# Edits to a minibinder against a Weeksellaceae transposase

The target, a transposase from Weeksellaceae: MLDLKNINIGQLIKIKWEEMEIPIERTCNFLSCTEKEIDLMFESENLSTEKLLRWSKLLQYDFFRLYSQHLILYAPQGKADRVDNPSLKKTVLPQFRKHIYTKEIIYFIIELINTGAKTKLEVIHDYKIPKTTLYKWLDKYSDLAKNNIKK

The starting minibinder, 91 residues long: SPPWESARNLARAAVEYQVKGFALQLLYIELMISIIRRAAASGDEDMFRRAVAAGRAFRDYMRRAVARVENPRERAELERTLDRLLRVLNQ

Modelled complex:
């Protein structure tokens, strides 16, 4: 596992570049850079997002994933990740879903309730799902709530 | 989604998101148990084999994650749930 606390992006790019054995001439042409500039990038701890995107395309490796994983490790578990955090609901930027509830998880929870394996209160308590989130799922997926009768 | 595909996707999600926290870890393990049981009930031997392969990779990952849980009551519960998963994987 790479040390996600101290990302040296130039070193990681160099490692992947050497693994793929891409000719330096092709690399220079794709990045619109000289060999000297590429060598400087290999020594850099940071790159512009534009350059990082081009390196990611050239090397077919998502270097942005290293930074997103760093953010996951940095954020405290619990309240910051809760769906009912009011501060997260007040942005005009695209709201990216947190990773925690896939459709398969939502369907599983609805099935547990529909089959009687768990009550709504048990789901809220056992899985720490906010009440408002659970009722939103039950409303949005009402067709699944009825499927146990029809099969 | 076929059960084997669901198992593969859940195993990948657990690693990708580094699933942490008692409630979420419990939910992921219990969902995997449900998926493996559905694969077994299908009667499709290839489906079951594929689902079990994904389930074993998932269990290997989750065993290591659960070992790091500090709360001993939560850790014990997760370990018991992982034991239930192992039993359905071995059926």
């Amino acid at each position: 596992m790479l040390d996600l606390k101290n990302i040296n992006i130039g070193q990681l790019i160099k490692i992947k570049w050497e693994e793929m054995e891409i000719p330096i001439e092709r690399t220079c042409n794709f990045l619109s850079c000289t060999e000297k500039e590429i060598d400087l990038m290999f020594e850099s701890e940071n790159l512009s997002t534009e350059k990082l995107l081009r390196w990611s395309k050239l090397l077919q490796y998502d270097f942005f994933r290293l930074y997103s994983q760093h953010l996951i490790l940095y954020a405290p578990q619990g309240k910051a990740d809760r769906v009912d955090n009011p501060s997260l609901k007040k942005t005009v930027l695209p709201q990216f879903r947190k990773h925690i509830y896939t459709k398969e998880i939502i369907y599983f929870i609805i099935e547990l309730i529909n089959t009687g394996a768990k009550t709504k209160l048990e789901v809220i308590h056992d899985y720490k799902i906010p009440k408002t989130t659970l009722y939103k799922w039950l409303d949005k997926y009402s067709d699944l709530a009825k499927n146990n009768i029809k099969k | 989604s076929p059960p084997w595909e669901s198992a593969r996707n859940l195993a990948r999600a657990a690693v990708e998101y580094q699933v942490k926290g008692f409630a979420l870890q419990l939910l992921y393990i219990e969902l995997m148990i449900s998926i493996i049981r559905r694969a077994a009930a299908s009667g499709d031997e290839d489906m079951f084999r594929r689902a079990v392969a994904a389930g074993r990779a998932f269990r290997d990952y989750m065993r290591r994650a659960v070992a790091r849980v500090e709360n001993p009551r939560e850790r014990a519960e997760l370990e018991r749930t992982l034991d239930r998963l192992l039993r359905v994987l071995n059926q």

The site comprises a target loop from H99 to T102, a helix bearing E104, I105, F108, I109 and E111, and the nearby D126, Y127 and K128. The binder faces it with its first two helices. All structures and changes in binding described here come from computer predictions, not from laboratory measurements.

Each design is made from and compared with the best one so far, called the reference. At first, this is the starting minibinder.

## 1. L24F and R38E

What happens when L24F enlarges a leucine resting on target I100, while R38E reverses a charge paired with target E111?

Predicted affinity falls, and the binder has no reliably modelled placement from which to read contacts. Repulsion between the new glutamate and target E111 is plausible, but the phenylalanine could also be responsible.

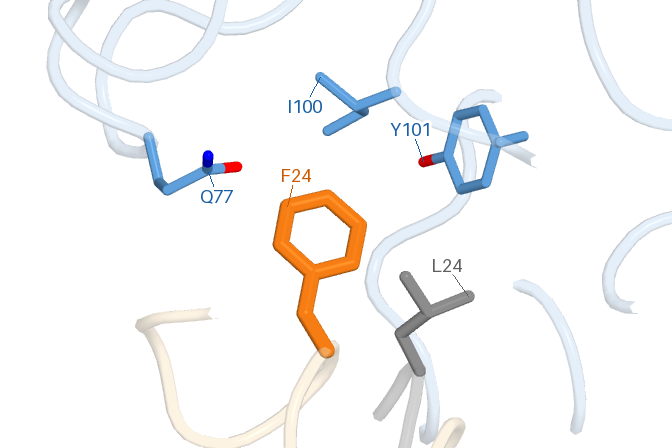
L24F is shown with target Q77, I100 and Y101, with the old side chain in gray, the new one in orange and target residues in blue. Here and below, any dashes link polar atoms that lie close in one sampled model; the text counts only contacts that most of the models share.

## 2. L26R

Binder L26 lies against target Y127, so how does the charged replacement L26R fare?

Predicted affinity is about the same, and the reference stays. The arginine hydrogen-bonds to the backbone of target D126, while binder E16 loses a backbone hydrogen bond with target R65. The gains and losses may cancel.

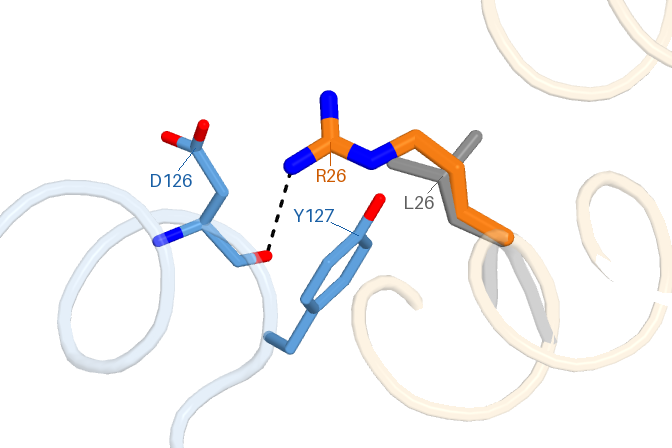
L26R is shown with target D126 and Y127.

## 3. Y17L

What does Y17L do in helix 1, where the tyrosine leans on target H99?

The edit is computed to be neutral and is not kept. Leucine touches target I100 instead, and the backbone hydrogen bond between binder E16 and target R65 disappears. An aromatic ring seems dispensable here.

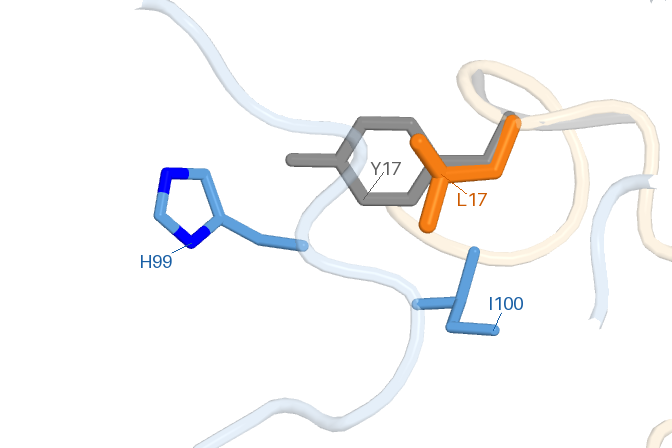
Y17L appears beside target H99 and I100.

## 4. Y17N

And if Y17N replaces that same tyrosine on target H99 with a small polar residue?

This is predicted to stabilize the complex, and the design becomes the reference. Asparagine hydrogen-bonds to the backbone of target H99 and touches I100. As the binder shifts, its R12 nears the like-charged target R65, and its E16 loses the backbone hydrogen bond with that residue. The amide's bond to the loop, which a leucine side chain cannot make, may explain the gain.

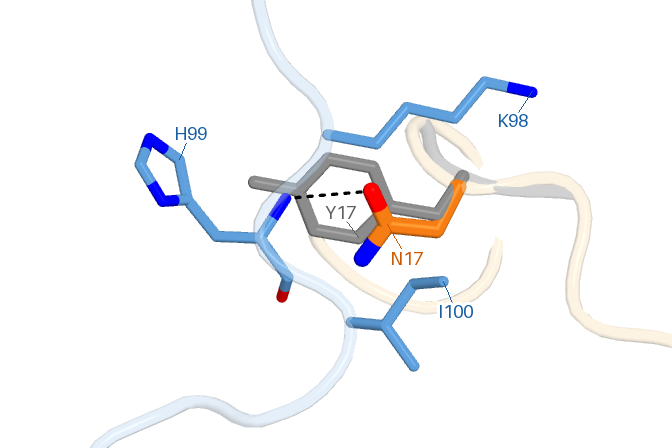
Y17N is shown with target K98, H99 and I100.

## 5. L24D and L31M

What comes of editing two helix 2 leucines, with L24D against target I100 and L31M against target E104, I105 and F108?

Predicted affinity rises, and both edits are carried forward. The new residues keep the same partners, but the binder moves: its Y28 reaches target I100, its R12 leaves target R65, and its E30 comes off target F108. Closer loop packing and less repulsion could help, though neither edit can be credited alone.

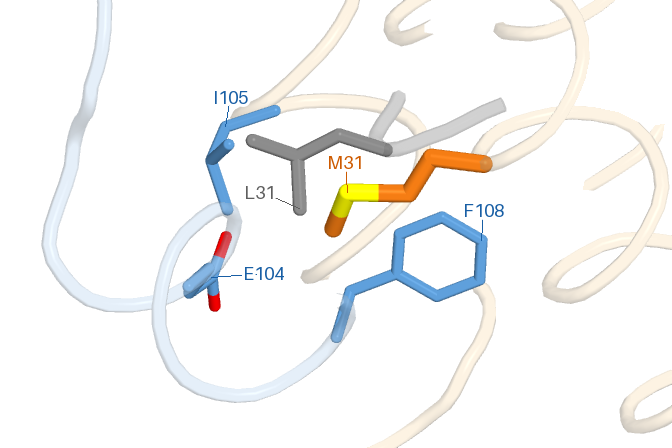
L31M is shown with target E104, I105 and F108.

## 6. D24W

Binder D24 sits against target I100, so what does the much larger ring system of D24W bring?

The design scores below the reference. Tryptophan hydrogen-bonds to target H99 and lies against H99 and Y101. Elsewhere, binder L10 leaves target I105, binder L27 leaves target Y101, and binder Y28 loses its hydrogen bond to the target I100 backbone. The bulky ring apparently makes its own contacts by displacing others.

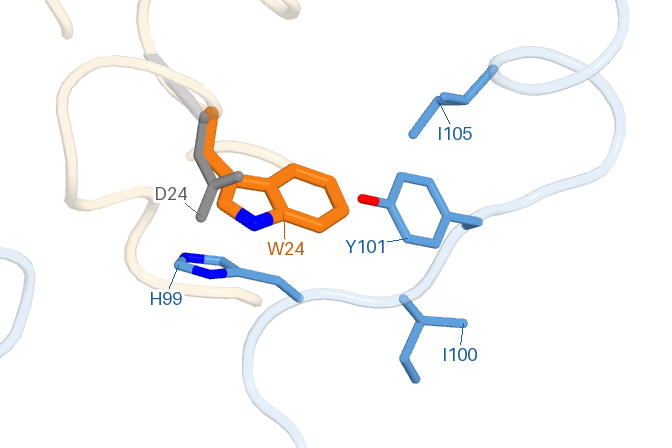
D24W appears with target H99, I100, Y101 and I105.

## 7. Y28A

What follows when Y28A trims a tyrosine that touches target I100 and I105 and hydrogen-bonds to the I100 backbone?

Predicted affinity falls sharply. Alanine makes no lasting contact with the target, and as the binder shifts, its L10 and L27 part from target I105 and Y101, respectively. The tyrosine probably anchors the binder across the target's loop and helix.

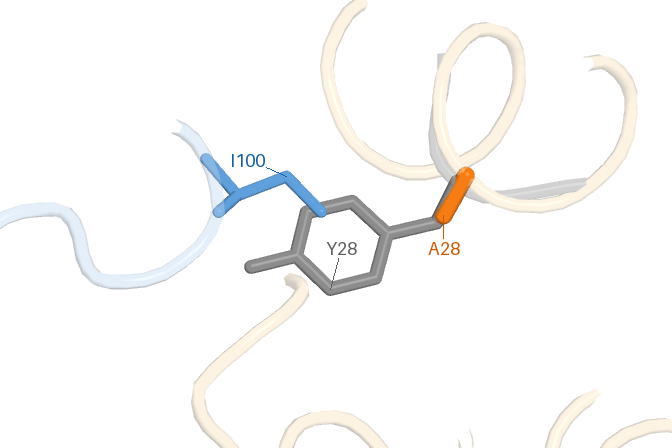
Y28A is shown with target I100.

## 8. L10F

How does L10F fare in helix 1, where the leucine meets target I105?

It is computed to be strongly unfavorable. Phenylalanine still meets target I105, but the binder sits differently. The contacts alone do not explain the loss; the rigid ring may be too large for the space.

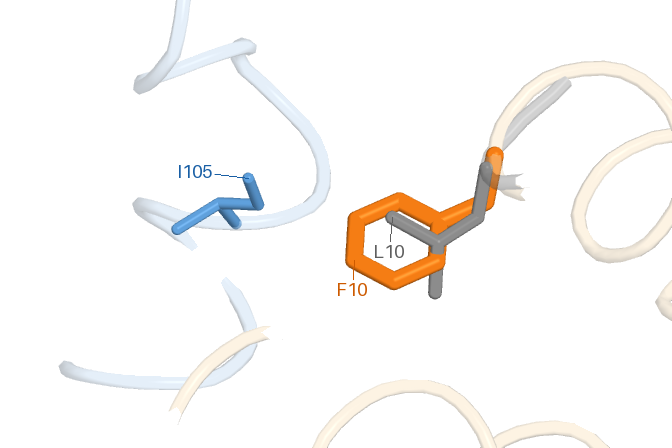
L10F appears beside target I105.

## 9. S34Y

What changes when S34Y puts a large aromatic residue in place of a serine touching target F108?

The design scores level with the reference and is set aside. Tyrosine keeps the contact and hydrogen-bonds to target E111, while binder D24 gains a salt bridge with target K98. Such polar contacts compete with water, which may be why they add so little.

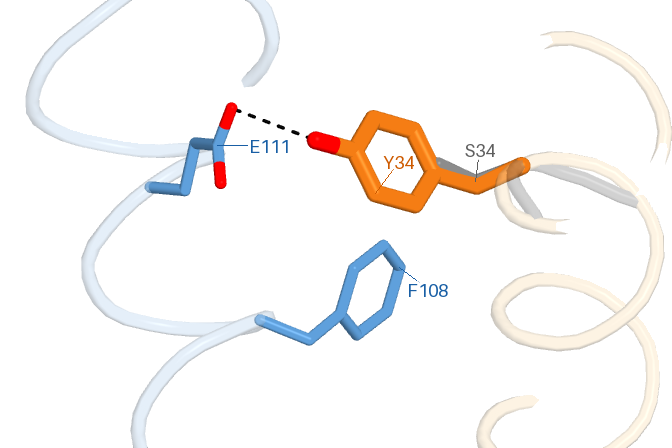
S34Y is shown with target F108 and E111.

## 10. M31K

Binder M31 lies against target E104, I105 and F108, so what is the effect of a positive charge from M31K?

The edit is expected to reduce affinity. Lysine still touches target I105 and F108, but loses E104 instead of pairing with it. An unpaired charge beside hydrophobic side chains is the likely cost.

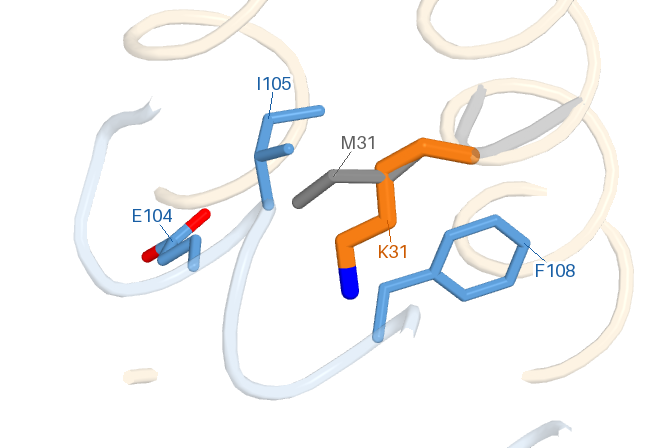
M31K appears with target E104, I105 and F108.

## 11. N9Y and D24R

What about N9Y, at an asparagine that only grazes target E104, together with D24R, at the aspartate on target I100?

The pair is predicted to destabilize the complex greatly. Tyrosine meets target T102, and arginine touches target I100 and hydrogen-bonds to its backbone. The binder shifts, and its L10, L27 and Y28 lose the same contacts as with D24W. That resemblance suggests crowding at position 24, although N9Y may contribute.

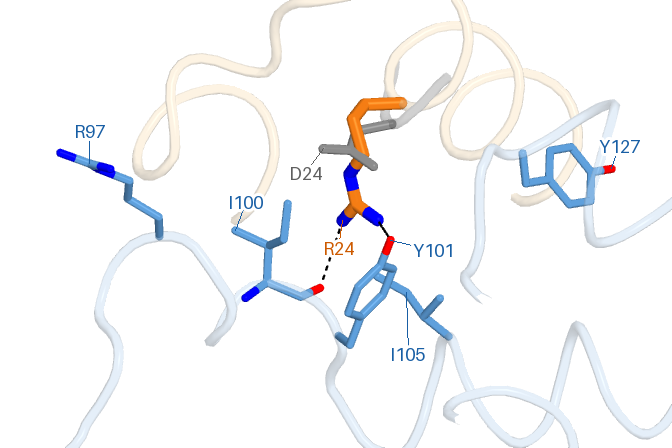
D24R is shown with target R97, I100, Y101, I105 and Y127.

## 12. M31A

What happens when M31A cuts the methionine on target E104, I105 and F108 back to a methyl group?

Predicted affinity rises sharply, and this design becomes the reference. Alanine touches only target F108, and the binder resettles so that its E30 lies against that ring again. A small, uncharged side chain probably lets helix 2 sit more snugly than methionine or lysine allows, and alanine also suits a helix well.

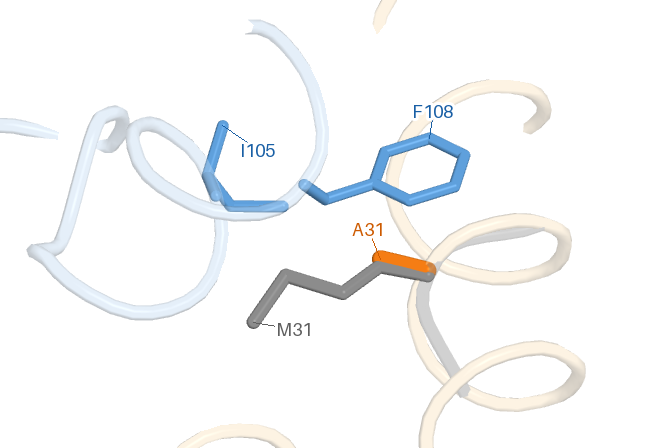
M31A appears beside target I105 and F108.

## 13. A23L and E30L

Binder A23 touches target Y127 and K128, while binder E30 touches target F108 and hydrogen-bonds to Y127, so how do A23L and E30L fare together?

The design scores far below the reference. Both leucines keep those packing partners, but the hydrogen bond is gone. Binder L26 also leaves target Y127, and binder L27 leaves target I105. New contacts from binder L10 to target E104 and from binder S34 to target E111 do not compensate. Crowding at position 23, the missing bond, or both could be the cause.

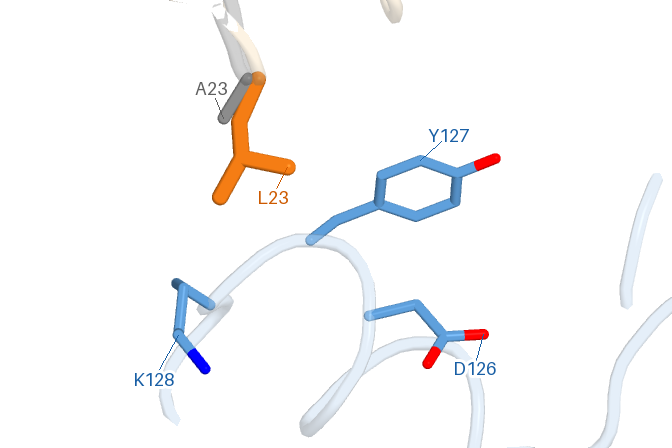
A23L is shown with target D126, Y127 and K128.

## 14. R8K and D60T

What do R8K in helix 1 and D60T in helix 3 do, given that neither original residue consistently touches the target?

Predicted affinity is essentially unchanged, and the reference stays. The binder shifts, but neither new residue engages the target, which probably explains the indifference.

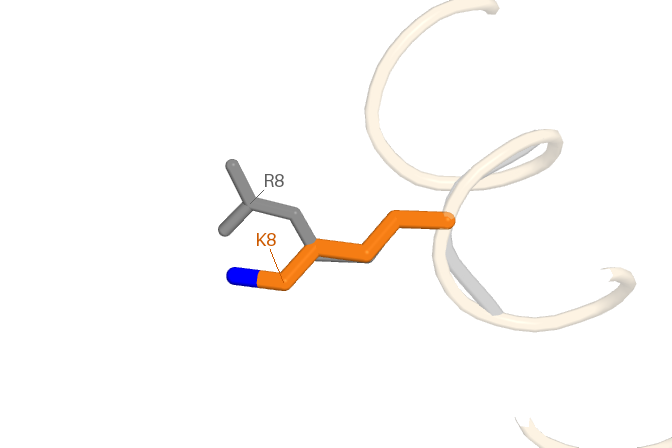
R8K is shown with no target residue close enough to draw.

## 15. Y28T

Binder Y28 spans target I100 and I105 and bonds to the I100 backbone, so what does Y28T, with its hydroxyl on a shorter side chain, achieve?

The edit is computed to be unfavorable. Threonine only brushes target I105, and the binder moves. Taken with Y28A, this suggests that the position needs the reach and broad surface of the tyrosine.

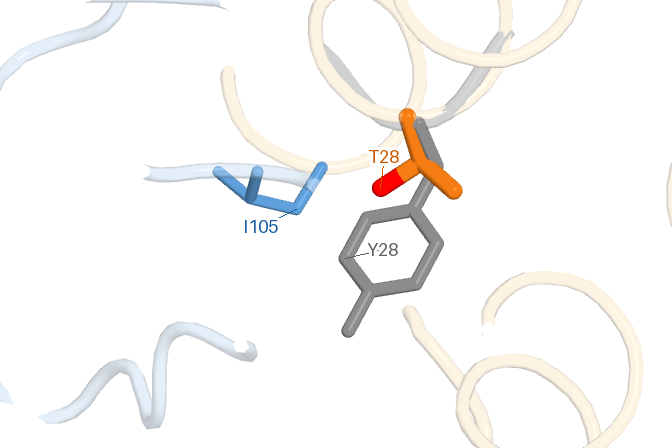
Y28T appears beside target I105.

## 16. R50K

What results from R50K, at a helix 3 arginine with no persistent target contact?

The design scores about the same as the reference and is not kept. Although the binder's placement changes, lysine also stays clear of the target. Keeping the same charge away from the interface presumably disturbs little.

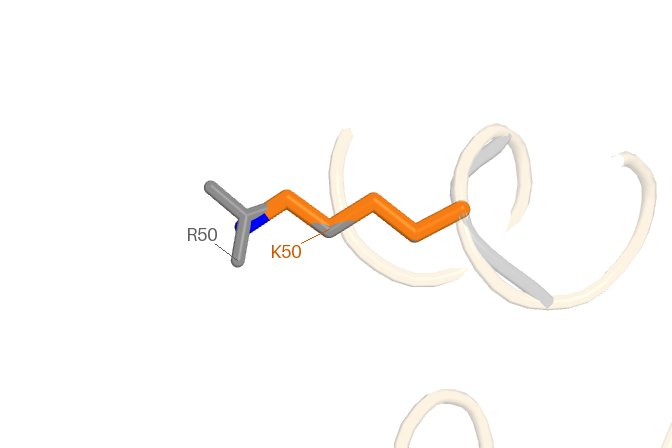
R50K is shown with no target residue within drawing range.

## 17. S6Y and L26Y

How do two tyrosines fare, with S6Y where serine just reaches target E104 and L26Y where leucine rests on target Y127?

The pair is computed to be neutral, so the reference stands. Binder Y6 lies against target E104 and Y107, and binder Y26 stays on target Y127. With a shift, binder L10 also reaches target E104, and binder Q18 reaches target I72. These positions appear to have room for rings, but the extra contact brings no predicted benefit.

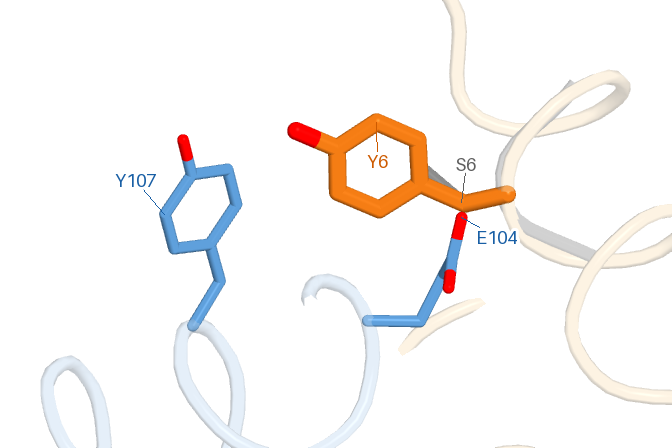
S6Y is shown with target E104 and Y107.

## 18. L27F and D60Q

What happens when L27F replaces the leucine nestled among target I105, F108, I109 and Y127, while D60Q alters an aspartate away from the interface?

The edits are expected to reduce affinity severely. In the shifted complex, phenylalanine touches target Y101, I105 and Y127 but misses F108 and I109, and the glutamine has no regular partner. A poorly fitting ring is the likelier cause, though no design tests L27F alone.

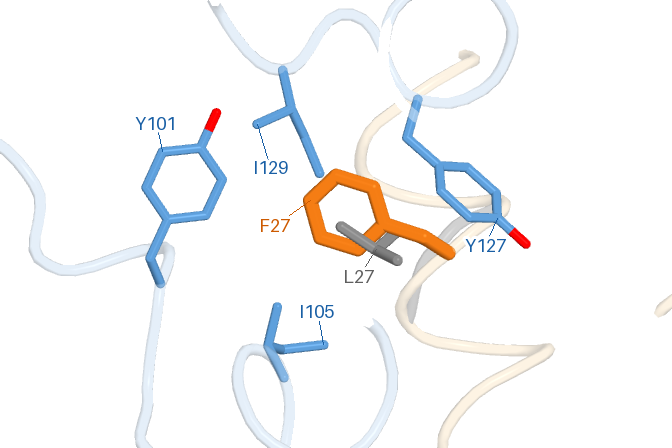
L27F appears with target Y101, I105, Y127 and I129.

## The final design and what the target wants

The best overall is design 12, which differs from the start by Y17N, L24D and L31A: SPPWESARNLARAAVENQVKGFADQLLYIEAMISIIRRAAASGDEDMFRRAVAAGRAFRDYMRRAVARVENPRERAELERTLDRLLRVLNQ

It scores far above the starting minibinder, and its interface is predicted with confidence.

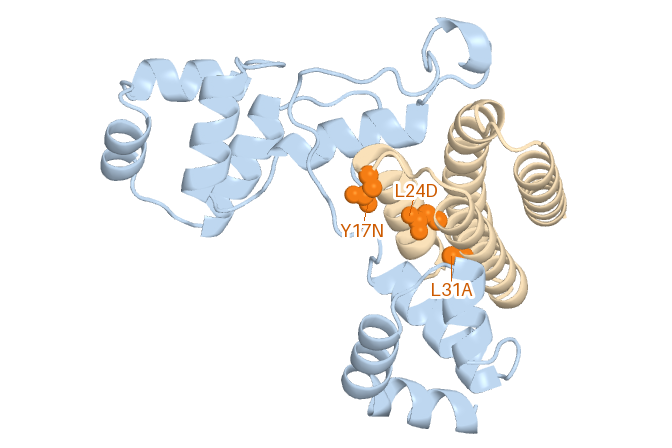
The whole final complex is shown with the target in pale blue, the binder in pale orange and the side chains that differ from the start as orange spheres.

The predictions favor a binder whose second helix fits closely against the hydrophobic patch of target I105, F108, I109 and Y127. Binder L27 fills the center, a small alanine at position 31 meets target F108, and binder L10 reaches target I105 from helix 1. Around target Y127, the favored pairing is a small binder A23 with a hydrogen-bonding E30, though these were only edited together.

At the target loop, the predictions favor tyrosine at binder position 28, which both packs against target I100 and bonds to its backbone. Compact polar residues suit the positions nearby. Binder N17 and D24 both touch target I100 in the final model, although the asparagine's bond to target H99 no longer appears and L24D was never tested alone.

The predictions argue against shortening binder Y28, placing lysine at position 31, or adding bulk at positions 10 and 24 and probably 27. Binder positions 6, 26 and 34 tolerate the larger residues tried, without predicted gain. On this surface, preserving the fit of the central side chains appears to matter more than adding contacts around them.